# Reviewing a minibinder interface with a DUF2241 domain-containing protein

The site on this target, a DUF2241 domain-containing protein from Betaproteobacteria, poses a mixed chemical problem. It is built mostly from loops, where exposed backbone groups, charges of both signs and nonpolar side chains lie close together. An 85-residue helical minibinder, whose own backbone is largely occupied with internal hydrogen bonds, has to meet all of these with its side chains.

Target sequence: MSGECDLERLVRHLAPKLHADHYVYCSFADHRLPDGLQPLCTFREAEGLTAIVERTQAESARVPFVFEARLITLTVHSSLEAIGLLATVASKLAAAGIPCNAIAAYHHDHILVPVAQAQQALAVLQRIATGSVHEPSPNTV

Starting binder sequence: MSKEERLALVLRQARELLERLKRADLDDPGIVDRLQGRFDRIVEASNSGGLPYANPALRAAVEFFSQSHAILREAKERAERAARQ

A model of the two together, with the target as the first chain:
Amino acid sequence: MSGECDLERLVRHLAPKLHADHYVYCSFADHRLPDGLQPLCTFREAEGLTAIVERTQAESARVPFVFEARLITLTVHSSLEAIGLLATVASKLAAAGIPCNAIAAYHHDHILVPVAQAQQALAVLQRIATGSVHEPSPNTV
Amino acid sequence: MSKEERLALVLRQARELLERLKRADLDDPGIVDRLQGRFDRIVEASNSGGLPYANPALRAAVEFFSQSHAILREAKERAERAARQ
Repeated sequence: MSGECDLERLVRHLAPKLHADHYVYCSFADHRLPDGLQPLCTFREAEGLTAIVERTQAESARVPFVFEARLITLTVHSSLEAIGLLATVASKLAAAGIPCNAIAAYHHDHILVPVAQAQQALAVLQRIATGSVHEPSPNTV
Repeated sequence: MSKEERLALVLRQARELLERLKRADLDDPGIVDRLQGRFDRIVEASNSGGLPYANPALRAAVEFFSQSHAILREAKERAERAARQ
């Protein structure tokens, strides 16, 4: 069976992984990727080619960038048809005041969060995954 | 200098550089090299300064840089083609 669709199972097995690299956002008005860049992600927009790259690559290529971020992969293998996983993640991060820049990729969902909030974001996501295994409050009525 | 003052400076420099590139004789490789050097320094200041991303002035500055980058890239490619002929 390709990818999990059940929201409760997806949340329980979220298993977030924080990557060590720092990423930045670039935009190239001529829609051309400069030589020497190996982007994590590109997206063609009307204003230019968006590229998310490792900070060190952007510095070496002398390209302008914004929004230094860390990457968290949701290692659960979710179906592209699954409903509610990113909505759940984004809502919990928003409640903590953390921007959620999501990439819904072929095998996994990924998020980019500000460098300064990366450990806080990881903790929020870990609490989501373990919260489904906590015993319900007996006073919940 | 505060982060907001540094951002205002970066934005002004980014705008001024683009205006100079639009008027410059880009077939002169000395001019292209000097403007590339200015671009590199302003971009480094922008990238290293921890500038407040939520401020729309940073997005505006990056858009000026993006346009300047394209102009400088084309000028250098034209010069490389000319040198091979």

Nothing here is measured in a laboratory: structures and outcomes alike are computed predictions.

In the starting model, the binder's helix 2 lies against the target loop running from R62 to F67, and Y53 reaches the same stretch from a binder loop. Helix 3 extends from there to the target segment between S27 and R32. Each design is made from the best design so far and compared with it, and mutations carry forward only where stated.

## The charged contacts and the loop backbone

For binding to the target, the combination of D40N, Q67D and R73H is predicted to be very harmful. Before the change, D40 on helix 2 forms a salt bridge with target R62. On helix 3, Q67 only grazes target A29, while R73 pairs with target D30 and hydrogen-bonds to the backbone of target R32.

The variant has no reliable placement on the target. Giving up the charge pairs is a plausible cause, though the three mutations cannot be judged separately.

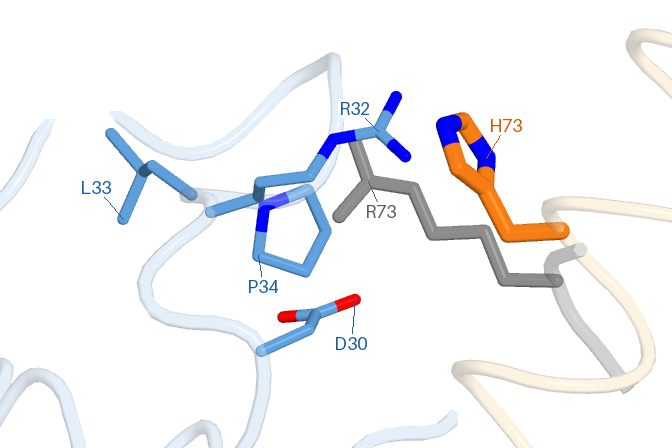
R73H, with the variant laid onto the earlier pose, shows the old side chain in gray, the new one in orange and target D30, R32, L33 and P34 in blue. Only one of the repeated predictions is pictured each time, with dashes for its possible hydrogen bonds; the description keeps to bonds found in a majority of the models.

All told, the N47R, Y53H and A70L variant is predicted to bind the target far more weakly. N47 on helix 2 normally hydrogen-bonds to the backbone of target V63 and F65. Binder Y53 rests on target V66 and F67, and A70 on helix 3 sits against target D30.

No dependable complex emerges, so the new contacts are unknown. A short amide can both donate and accept hydrogen bonds along an exposed backbone, an arrangement that the much longer arginine probably cannot copy.

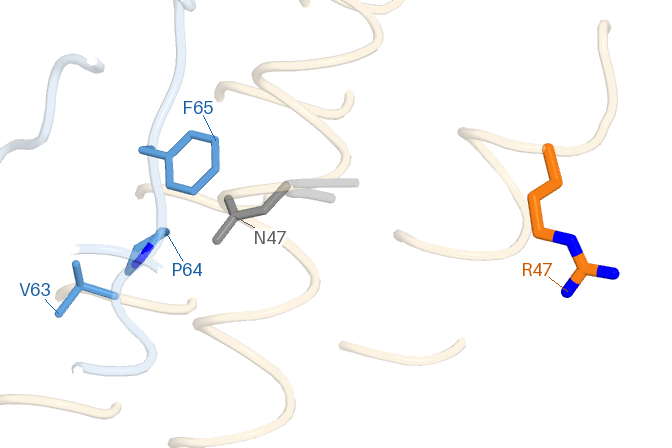
N47R, with the variant laid onto the earlier pose, is shown beside target V63, P64 and F65.

## The middle of helix 3 and its neighbors

Taken on its own, F65L appears to favor binding strongly in the prediction. This helix 3 position lies against target P64 whether it holds phenylalanine or leucine, so the contact alone does not explain the gain. Leucine may fit the proline ring more comfortably while keeping the contact nonpolar. The F65L variant becomes the best design so far, and the mutation carries forward.

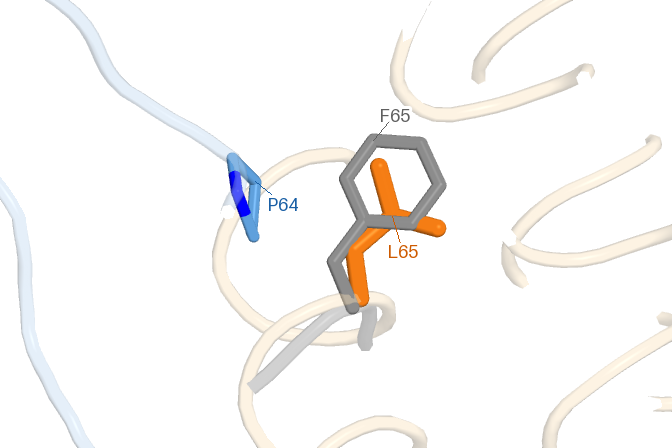
F65L on the binder is shown with target P64.

The computed result for F39R, N47R and S66E is severely impaired binding to the target. In the best design so far, F39 on helix 2 merely brushes target R62 and P64, and N47 holds the target's loop backbone. S66 on helix 3 hydrogen-bonds to the backbone of target S27 and A29.

The variant cannot be placed with confidence. Long, charged side chains may be hard to accommodate where small ones approach the backbone so closely, but no single mutation can be blamed.

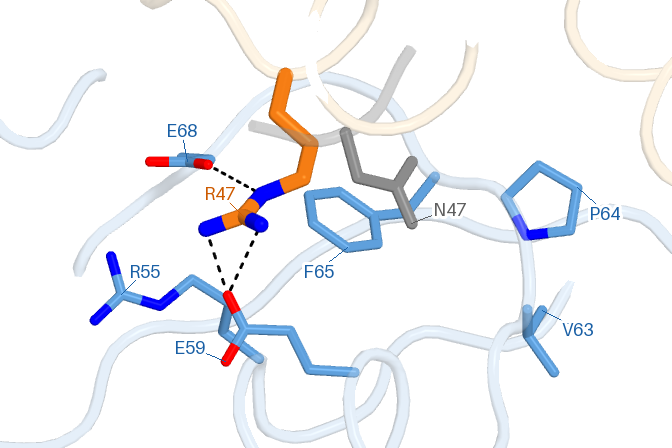
N47R is shown among target R55, E59, V63, P64, F65 and E68.

For predicted binding to the target, S66I alone is highly detrimental. Isoleucine has no hydroxyl to continue the serine's hydrogen bonds to target S27 and A29, and the model settles on no trustworthy pose. In this particular sequence background, the added nonpolar bulk apparently does not make up for those bonds.

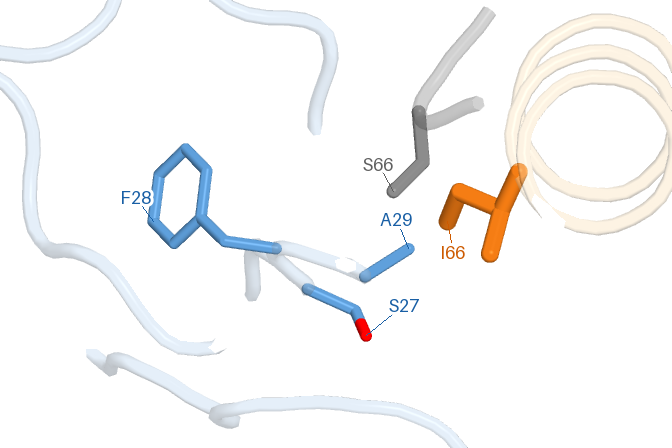
S66I is shown next to target S27, F28 and A29.

## The binder loop and the flanking helices

Overall, the F39Y, Y53E and R73Q variant is expected to bind the target much more weakly. Y39 gains a hydrogen bond to the backbone of target R62. E53 still lies on target F67, as the tyrosine does, and also bonds to its backbone. Q73, however, makes no lasting contact, whereas arginine engages target D30, R32 and L33.

Elsewhere, binder V62 shifts from target V66 to P64, and binder H69 leaves target F28. The losses around position 73 plausibly outweigh the new hydrogen bonds.

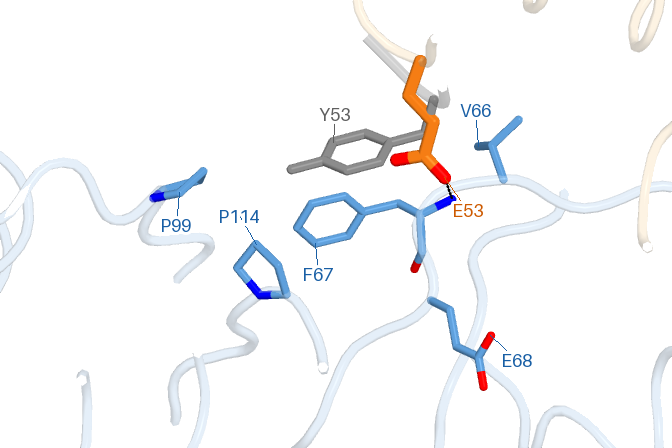
Y53E is shown with target V66, F67, E68, P99 and P114.

By itself, Y53Q appears to be binding-neutral in the model. Glutamine only skims target F67, where tyrosine lies against it, and binder V62 picks up a contact with target P64. An aromatic ring at this loop position therefore seems dispensable. The F65L variant remains the best design so far, with Y53 retained.

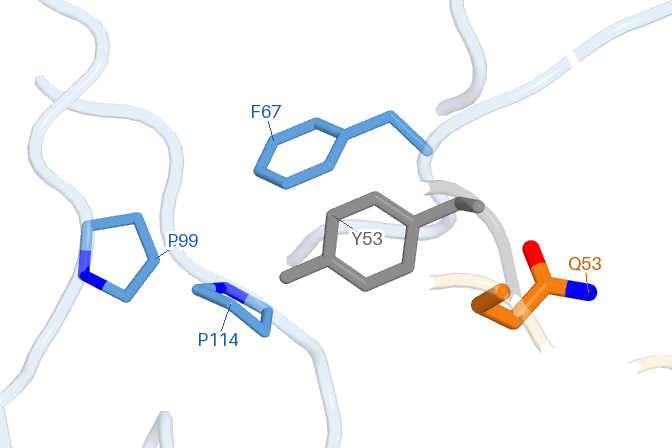
Y53Q is shown near target F67, P99 and P114.

## Polar side chains along helices 2 and 3

For L65K, Q67K and E77K, the model returns greatly impaired binding to the target. All three sit on helix 3, where L65 covers target P64, Q67 hardly reaches target A29, and E77 forms a salt bridge with target R32.

With no credible pose to inspect, the explanation rests on general chemistry. Lysine at 65 would bring a charge into a nonpolar contact, and lysine at 77 would face an arginine that repels it.

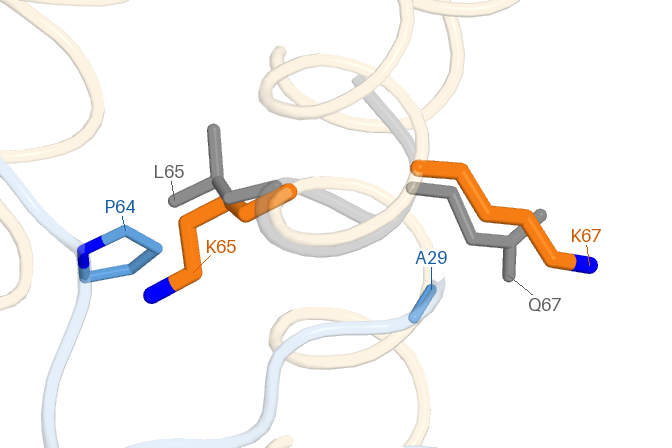
L65K and Q67K are shown with target A29 and P64.

For binding to the target, D40E with H69Y and R73K is computed to be very damaging. E40 still touches target R62 but loses the salt bridge. Y69, on helix 3, keeps the histidine's contact with target F28 and extends to target P34 and V63. K73 gives up the arginine's salt bridge and backbone bonds while remaining near the positive charge of target R32. Binder S66 also loses its bond to target A29.

D40E and R73K both preserve charge, which suggests that reach and hydrogen-bond geometry matter here as well.

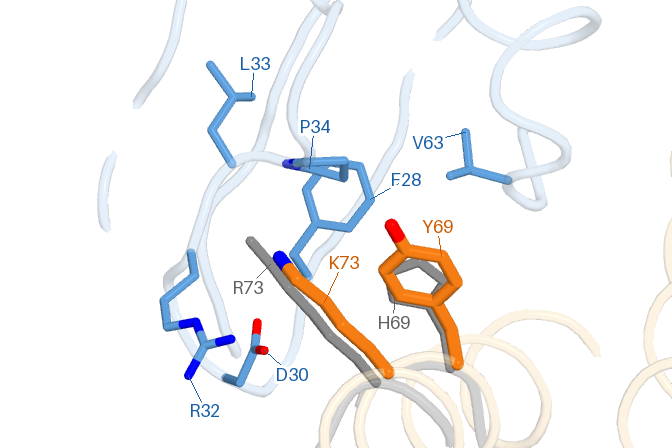
R73K and H69Y are shown with target F28, D30, R32, L33, P34 and V63.

All told, the N47V variant binds the target far more weakly in the prediction. Valine stays against target F65, but the hydrogen bonds to the backbone of target V63 and F65 disappear, along with this position's contact with target P64. Binder V62 gains a contact with that proline. Because the mutation stands alone, it is good evidence that the amide supplies something nonpolar contact does not replace.

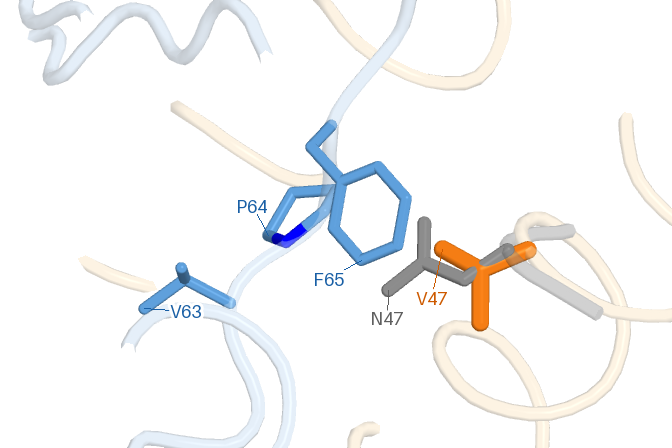
N47V is shown beside target V63, P64 and F65.

## The C-terminal part of helix 3 and the target's charged loop

Taken together, Y53K, A70H and E77T appear to disfavor modelled binding strongly. K53 trades the contact with target F67 for a salt bridge to target E68, which also brings it near the like charge of target R55. H70 lies against target D30 as alanine does, and T77 loses the salt bridge to target R32.

Binder V62 and R73 gain contacts with target P64 and P34, respectively. Meanwhile, binder V43, L58 and S66 let go of target V63, V66 and A29, respectively. The cost may thus be spread across the interface.

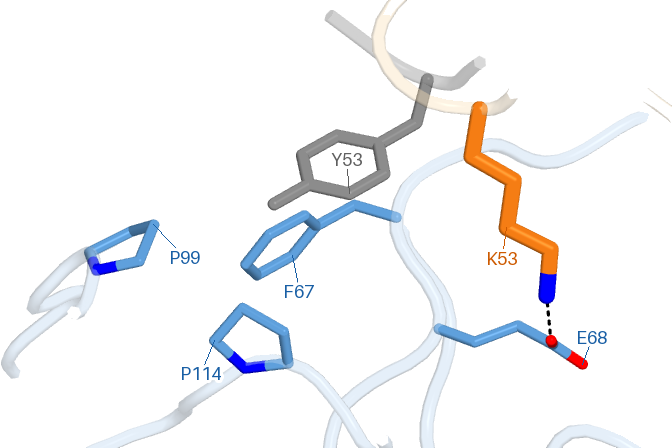
Y53K is shown with target F67, E68, P99 and P114.

The prediction for R73L is impaired binding to the target. Leucine makes only glancing contact with target D30. It replaces an arginine that forms a salt bridge there, lies along target R32 and hydrogen-bonds to the backbone of target R32 and L33. Those interactions seem worth more than any repulsion between the neighboring arginines. The drop is clear but smaller than in the earlier combinations that alter R73.

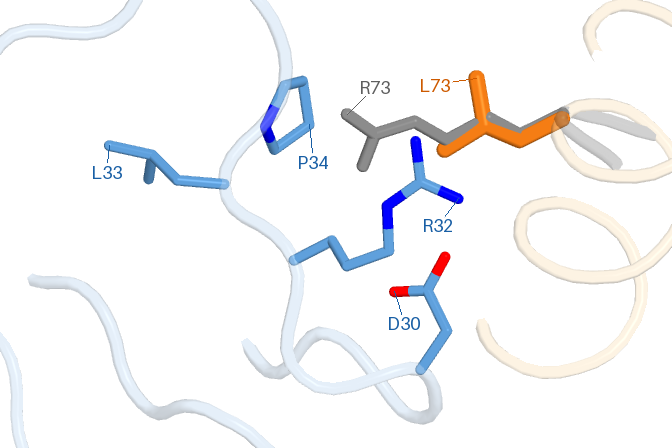
R73L is shown with target D30, R32, L33 and P34.

For binding to the target, the set F39Y, V62I and R73A is predicted to do substantial harm. Y39 moves beyond the phenylalanine's faint contact to lie against target R62 and bond to its backbone. On helix 3, I62 meets target P64 in place of V66. A73 has no stable partner, binder H69 leaves target F28, and binder E77 loses its salt bridge to target R32.

R73 may help seat its neighbors, although this design does not isolate that role. Once again, the bond from Y39 does not rescue a design lacking the arginine.

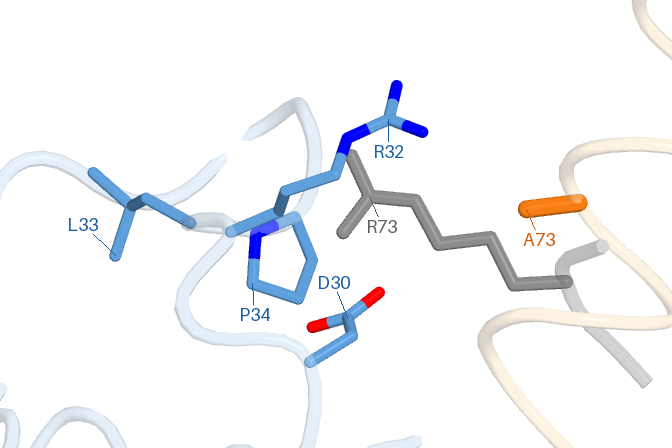
R73A is shown facing target D30, R32, L33 and P34.

## Packing against the target's strand and loops

On the whole, the N47I, Y53I and A70L variant is expected to bind the target far more weakly. The original residues contact the target's V63 to F65 stretch, F67 and D30, respectively, and the variant yields no reliable pose. Isoleucine at 47 cannot make the amide's hydrogen bonds, so the result agrees with N47V. Leucine beside the target's aspartate may add to the cost, but A70L is not tested alone.

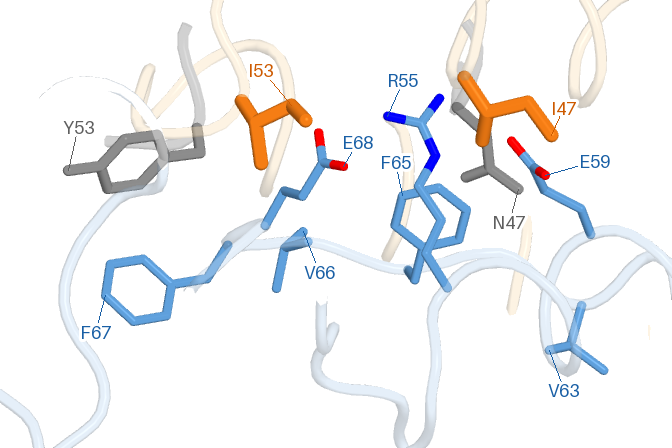
N47I and Y53I are shown with target R55, E59, V63, F65, V66, F67 and E68.

As a group, Y53M, S66F and R73K appear to weigh heavily against predicted binding. M53 keeps the contact with target F67 and adds target V66. F66 exchanges the serine's hydrogen bonds for packing against target C26, S27 and P64, while binder V43 loses target V63.

K73 keeps the salt bridge to target D30 this time, but lacks the backbone bonds and still sits near target R32. Lysine probably cannot reproduce the spread of donors on arginine's flat guanidinium group, though the bulky F66 could also contribute.

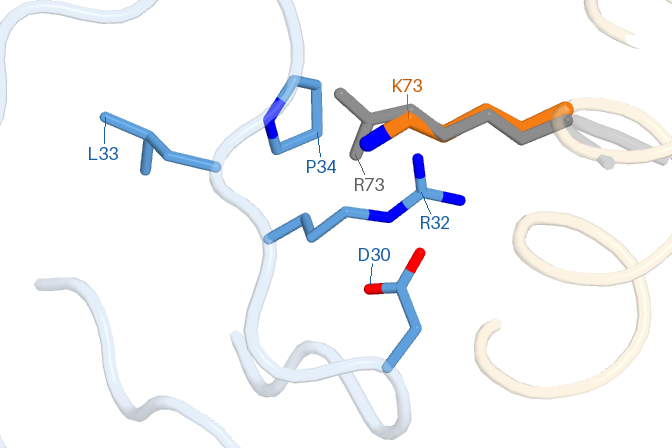
R73K is shown near target D30, R32, L33 and P34.

Model output for N47V, Y53N and L65V indicates sharply impaired binding to the target. The mutations replace the binder residues that meet the target's loop backbone, F67 and P64, and no convincing complex results. N47V is already very costly alone and could account for much of this. Valine at 65 may also be too short for the proline, but that cannot be established here.

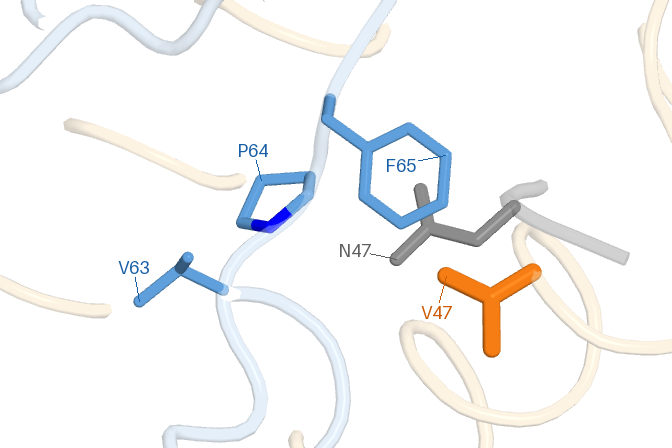
N47V is shown with target V63, P64 and F65.

For computed binding to the target, H69N is harmful. Histidine lies against target F28, whereas asparagine loses that contact and only brushes target V63. Binder R73 gains a contact with target P34, evidently without making up the difference. The likely reading is that a ring at 69 covers the target's phenylalanine better than a small amide does.

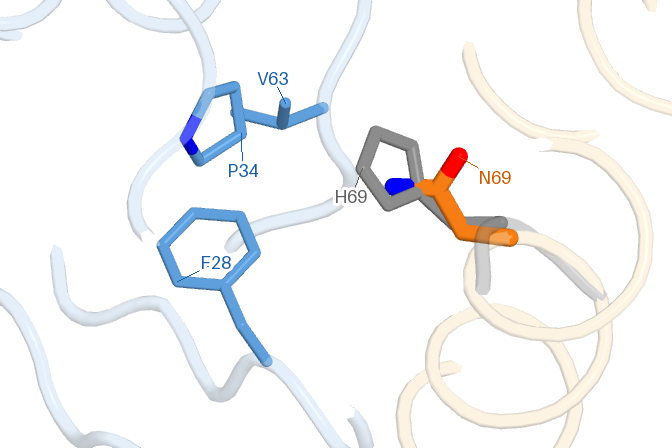
H69N is shown with target F28, P34 and V63.

All told, the L58F, S66I and E77D variant is predicted to bind the target far more strongly. All three mutations lie on helix 3. F58 keeps the leucine's contact with target V66 and offers a broader nonpolar surface. I66 rests against target S27 in place of the serine's backbone bonds. The shorter D77 preserves the salt bridge to target R32, and binder R73 adds a contact with target P34.

S66I alone is strongly unfavorable in the model, so the outcome depends on its companions. L58F, E77D or both may seat the helix so that isoleucine fits, but the contacts do not settle this. The variant becomes the best design so far, and all three mutations are kept.

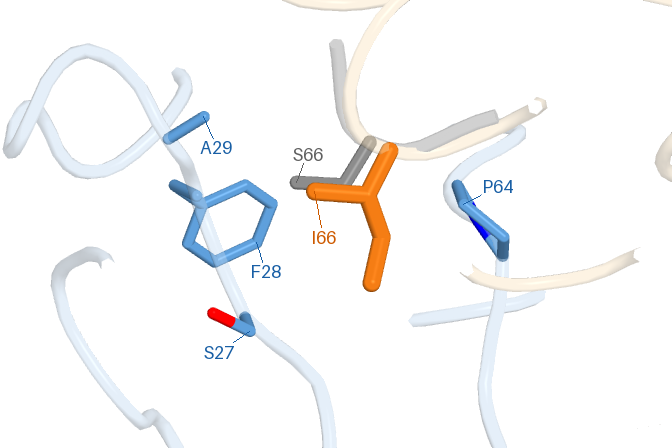
S66I is shown with target S27, F28, A29 and P64.

## The interface as a whole

The best design overall carries L58F, F65L, S66I and E77D. It ranks far above the start in predicted binding, and its interface is modelled with confidence.

Final binder sequence: MSKEERLALVLRQARELLERLKRADLDDPGIVDRLQGRFDRIVEASNSGGLPYANPAFRAAVEFLIQSHAILREAKDRAERAARQ

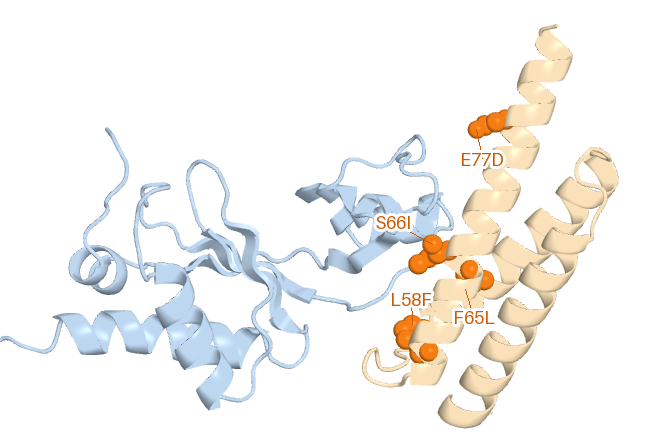
The whole final complex is shown with the target in pale blue, the binder in pale orange and the side chains that differ from the start as orange spheres.

The predictions favor a binder that meets the target's exposed loop backbone with well-matched polar groups. That means asparagine at 47 for target V63 and F65, and arginine at 73 for the backbone around target R32 and the charge of target D30. Acidic residues at 40 and 77 pair with target R62 and R32. Both are aspartate in the best design, although neither position is tested alone.

For packing, the predictions favor leucine over phenylalanine at 65, against target P64, and histidine over asparagine at 69, against target F28. Binder V43, F58 and V62 cover the nonpolar side chains of target V63, P64 and V66. Isoleucine at 66 is supported only in company with F58 and D77, while position 53 accepts glutamine as readily as tyrosine.

The predictions argue against replacing N47 or R73 with nonpolar residues, and against assuming that a side chain of the same charge will make the same bonds. Combinations that put a charge at 65 or 66, enlarge A70 or remove the acid at 77 also fare poorly, though the individual shares are unknown. Added contacts are best sought while keeping the backbone hydrogen bonds of N47 and R73 intact.